Q: A phenylalanine sits on a helix in the middle of the site, among glycines and threonines. The target is a non-specific lipid-transfer protein from flowering plants.

Its sequence is: MAREKSVMCMVMVLGVASIIRGTGAAEECSTVTALVAACSSFVNYGTPDPTPGAPCCVAMTTLSNIASSTEMRQAVCRCVMDLITTYNPNATAIATLPGFCGVSLGFTIDPNTDCE

The starting minibinder is: MKEIIKFLKKYSPKKVYRIFKKDSKKEIYEILKEMKKMGGTYRFYKKGDVSSLYFKYIDKNGDEYSLLFFYDKKNDIFEFYFRYKGYPYYKIKQ

How do they meet?

A: That phenylalanine is the target's F100, and the binder lays a five-stranded sheet across its helix and the neighbouring loops. Every structure and outcome here is computed, not measured, and reflects how a model judges the predicted interface. Each round makes substitutions in the template, the best binder so far.

Q: What does R43I+E79K do?

A: The model finds it much less likely to bind, and cannot place it reliably. In the template, R43 on strand 1 lies against target P52 and hydrogen-bonds to the backbone of target F100, a bond isoleucine's side chain cannot make. E79 on strand 4 only grazes target A95 and T108, but lysine reverses its charge. Either change could be responsible.

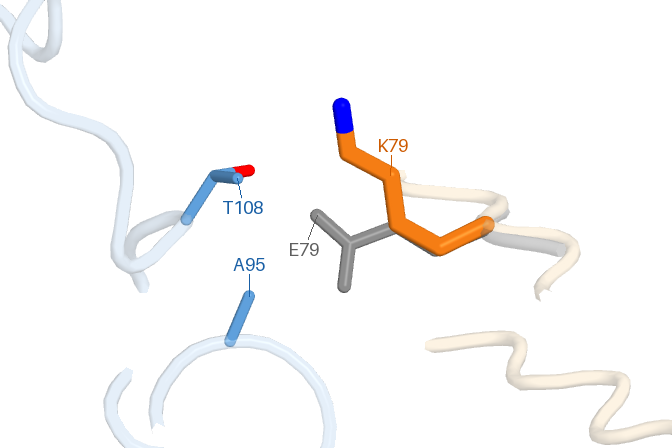
E79K near target A95 and T108, with the old side chain gray, the new one orange and target residues blue. Dashes in these pictures mark polar contacts in a single prediction; a bond that most other predictions lack is treated as absent in the text.

Q: And N75F+I77M?

A: This pair is more likely to bind, by the model, and becomes the template. Loop residue N75 hardly reaches the target, whereas phenylalanine rests against target R73 and G106. On strand 4, methionine extends I77's contact with target F107 to G106 and T108, and the binder's E79 gains a hydrogen bond to target T108. Fuller coverage of this target loop probably helps.

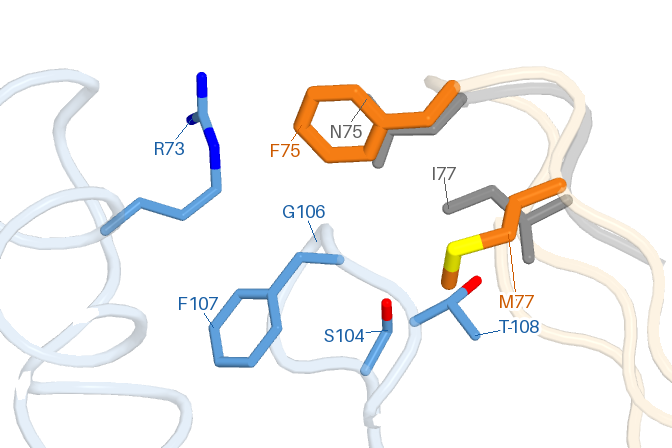
N75F and I77M with target R73, S104, G106, F107 and T108.

Q: What comes of Y54F+D72N?

A: Binding becomes far less likely in the model. On strand 2, phenylalanine keeps Y54's packing on target F100 but lacks the hydroxyl that bonds to target D49. On strand 3, N72 preserves D72's hydrogen bond to target S104. The binder's K56 gains a salt bridge to target D49, while its Y81 leaves target T92. The missing hydroxyl is a plausible cause, though the lost charge may also matter.

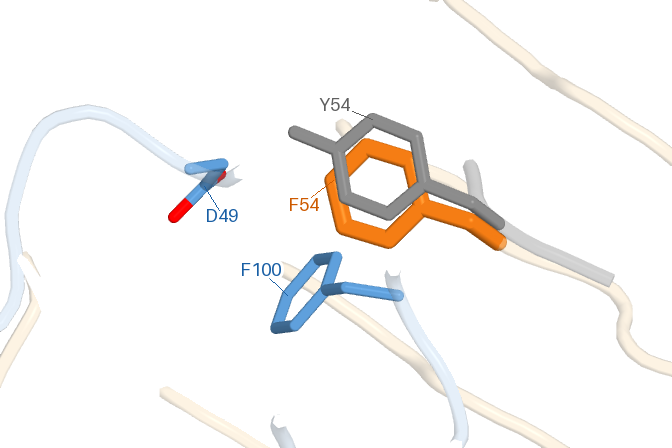
Y54F beside target D49 and F100.

Q: How does F75Y+Y87S fare?

A: It is about as likely to bind, by the model, so the template stays. Tyrosine keeps the ring against target R73 and G106 and adds a hydrogen bond to that arginine, with no evident benefit. Position 87 on strand 5 has no lasting contact either way.

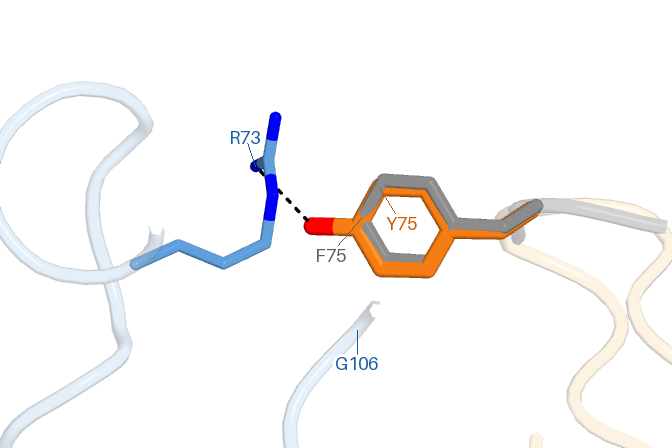
F75Y beside target R73 and G106.

Q: What about Y45A+V50I+F70I?

A: By the model, it is far less likely to bind, with no dependable pose. In the template, Y45 on strand 1 covers target G102, V50 on strand 2 brushes the same loop, and F70 on strand 3 spans target P98, G99, V103 and S104. Glycines expose backbone that flat rings cover well, so losing both rings may explain it.

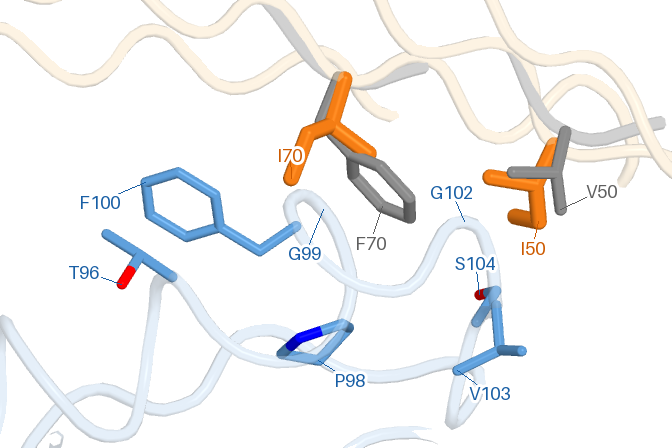
V50I and F70I laid onto the earlier design's pose, near target G99, G102, V103 and S104.

Q: And Y54W+Y81T?

A: The model rates it less likely to bind. Tryptophan still meets target F100 but loses the hydrogen bond to target D49, as phenylalanine did. On strand 4, Y81 stretches across target T92, A95 and T96, while the shorter threonine reaches only T96. Both losses could contribute.

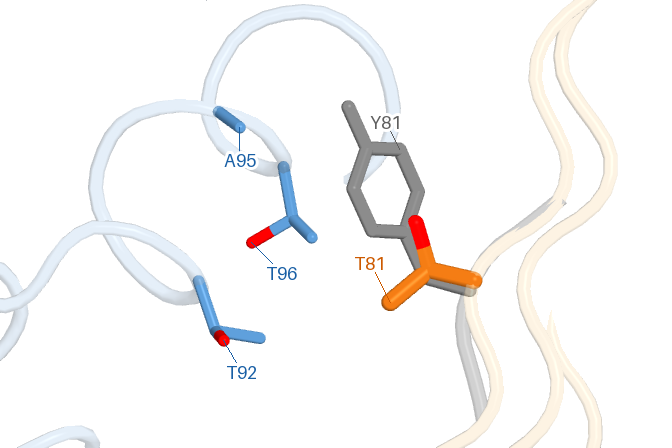
Y81T facing target T92, A95 and T96.

Q: What happens with V50I+F75N?

A: Predicted binding is less likely here. Isoleucine settles against target G102, which valine only skims, but restoring asparagine gives up the ring's packing on target R73 and G106. That suggests the ring is useful, although isoleucine may carry its own cost.

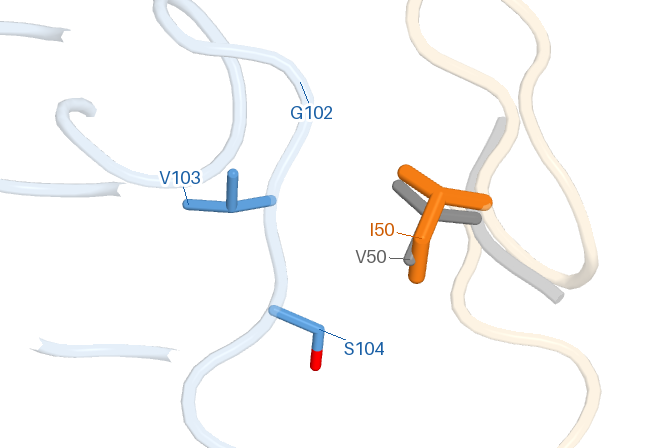
V50I beside target G102, V103 and S104.

Q: And S52D+R83K?

A: The variant is much less likely to bind, by the model. S52 on strand 2 hydrogen-bonds to the backbone of target G99, and aspartate shifts to target G102. On strand 4, lysine retains R83's bond to the backbone of target G46 and its salt bridge to target D49. The binder's S66 gains a bond to target D49, and its L68 leaves target T96. Crowding a charge against backbone may be the larger problem.

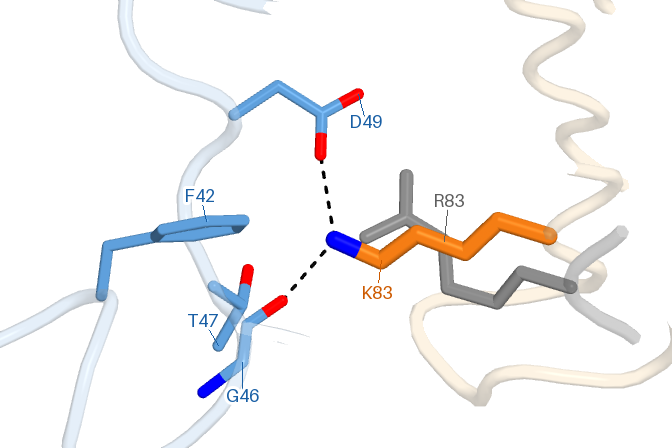
R83K near target G46 and D49.

Q: What does L68K+F70K do?

A: The model makes binding far less likely and finds no trustworthy arrangement. These strand 3 neighbours normally cover the middle of the site, L68 on target T96, G99 and F100, and F70 from target P98 to S104. Lysines would probably bury charges against a largely nonpolar surface.

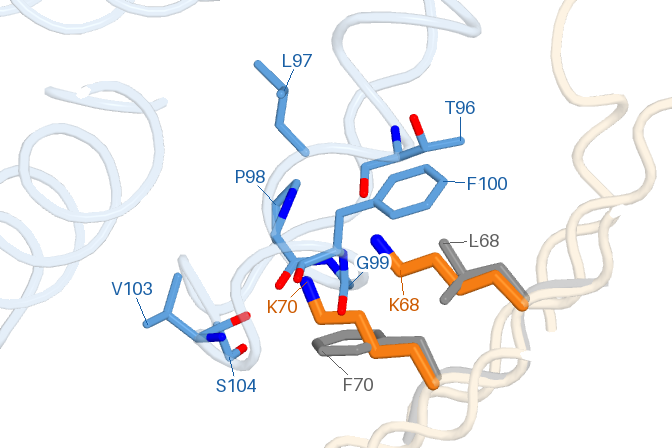
L68K and F70K laid onto the earlier design's pose, near target T96, G99, F100 and V103.

Q: How about S66N+E79Q+K93N?

A: Together they make the binder more likely to bind, by the model, and are carried forward. Glutamine trades E79's hydrogen bond to target T108 for one to the backbone of target A95; its amide can donate to a carbonyl, as glutamate cannot. Loop residue 93, previously free, now meets target T108, and N66 on strand 3 just reaches target D49. The binder's P88 picks up target T92, and its Y45 replaces R43 against target P52. No substitution can be credited alone.

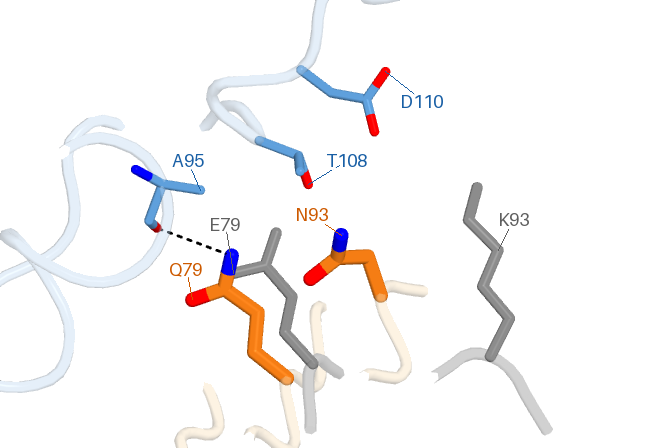
E79Q and K93N with target A95, T108 and D110.

Q: And R43K+V50I?

A: This is much less likely to bind in the model. R43 lightly touches target P50, T51, P52 and F100, while lysine grazes only T51. Isoleucine extends valine's packing from target G102 to V103 and S104. The contacts do not readily explain so large a drop.

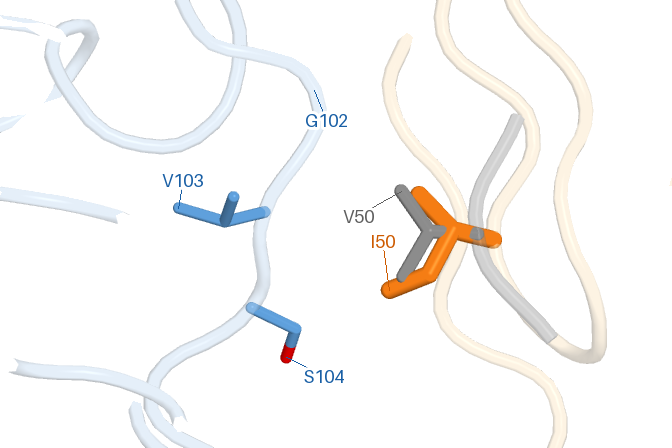
V50I against target G102, V103 and S104.

Q: What follows from L68V+F75Y?

A: Binding is far less likely, according to the model. Valine still touches target G99 and F100, tyrosine again adds a bond to target R73, and the binder's F70 gains target P98. Since F75Y appeared harmless earlier, suspicion falls on valine, which may be too short to fill this space well.

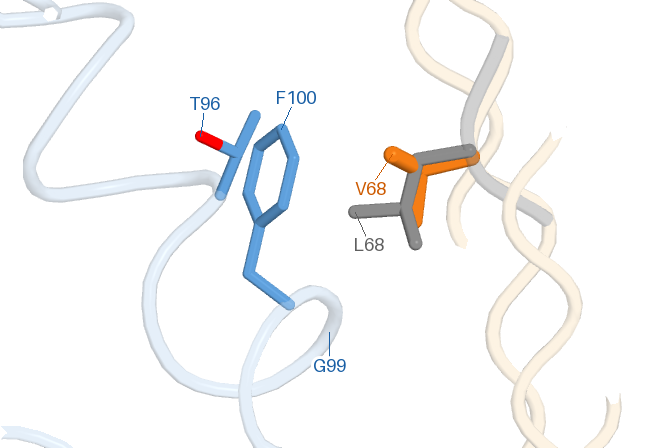
L68V facing target T96, G99 and F100.

Q: And Y45Q+Q94L?

A: The modelled likelihood of binding is essentially unchanged, and the template is kept. Glutamine packs on target P52 as tyrosine does, so a ring seems dispensable here. At the chain's end, leucine loses Q94's faint contact with target T108. The binder's R43 regains target P52 and its bond to target F100, which may compensate.

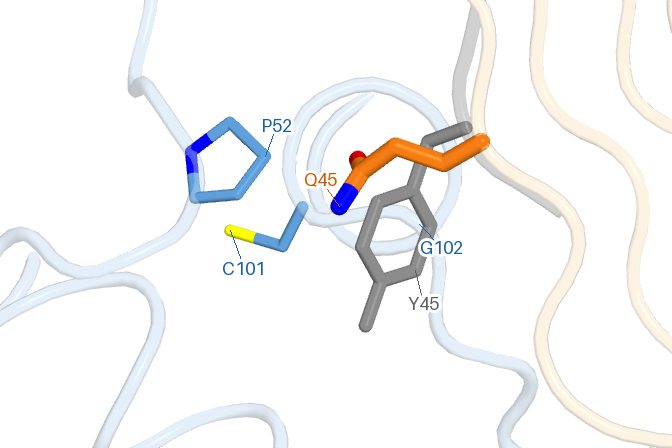
Y45Q near target P52, C101 and G102.

Q: What does L68M+D72S give?

A: A design that is less likely to bind, by the model. Methionine keeps leucine's contacts with target G99 and F100. Serine still hydrogen-bonds to target S104 but no longer packs against it, although the binder's F75 now does. As with D72N, a negative charge disappears, which might matter.

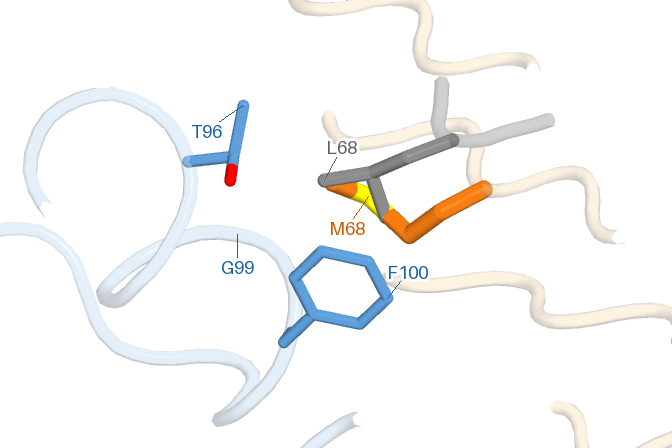
L68M beside target T96, G99 and F100.

Q: And L68M+I92S?

A: The model judges this more likely to bind, and it becomes the template. Methionine again covers target G99 and F100, while serine on strand 5 skims target T108, where isoleucine has no steady contact. The binder's Y90 now lies on target A95 and T96, and its V50 on target V103. Perhaps the smaller residue lets strand 5 settle closer. Methionine is evidently acceptable, which points to D72S in the previous round.

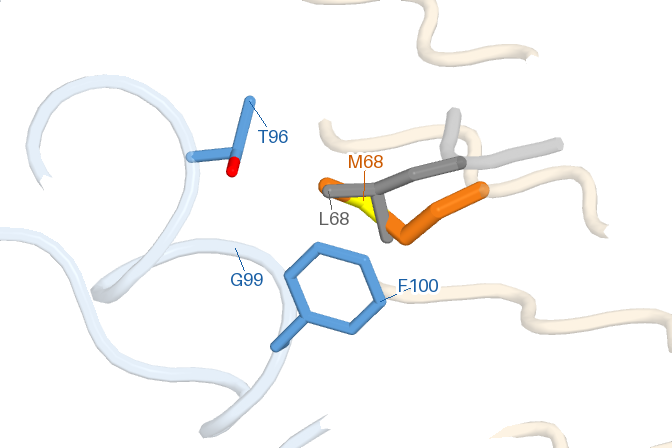
L68M against target T96, G99 and F100.

Q: What about K74M+P88L?

A: By the model, binding is much less likely. Loop residue K74 only brushes target S68, and methionine loses that. Leucine gives up P88's packing on target T92. Elsewhere, V50, M77 and Q79 lose their hold on target G102, G106 and T96 respectively, though M77 gains target T108. Proline may help shape strand 5, so replacing it could shift the whole fit.

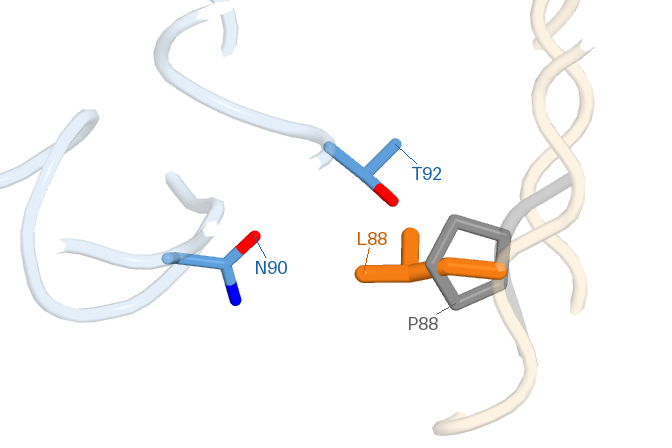
P88L near target N90 and T92.

Q: Which design is best overall?

A: The one carrying S66N+L68M+N75F+I77M+E79Q+I92S+K93N. The model finds it far more likely to bind than the start and is confident of its interface.

Its sequence is: MKEIIKFLKKYSPKKVYRIFKKDSKKEIYEILKEMKKMGGTYRFYKKGDVSSLYFKYIDKNGDEYNLMFFYDKKFDMFQFYFRYKGYPYYKSNQ

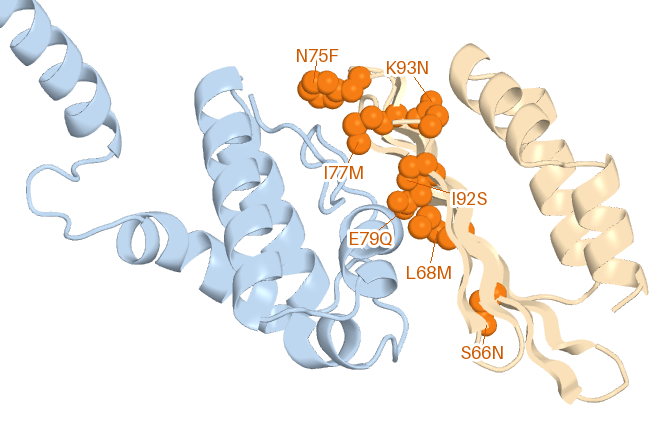
The final complex, with the target pale blue, the binder pale orange and side chains that differ from the start as orange spheres.

Q: What does this target want from a binder?

A: The predictions favor a nonpolar centre over target G99, F100 and V103, with methionine or leucine at binder position 68 and phenylalanine at 70. Beside it, they favor Y54 and R83 offering a hydroxyl and a positive charge to target D49, a small S52 bonding to the target's backbone, and D72 at target S104.

At the edges, they favor an aromatic ring at 75 and methionine at 77 along the loop around target G106. Q79, Y81, P88 and Y90 cover the helix from target T92 to T96, and R43 and V50 are best retained.

They weigh against lysines in the centre, valine at 68, aspartate at 52, isoleucine at 50 and losing the hydroxyl at 54. Because substitutions always come in groups, each of these preferences remains an inference.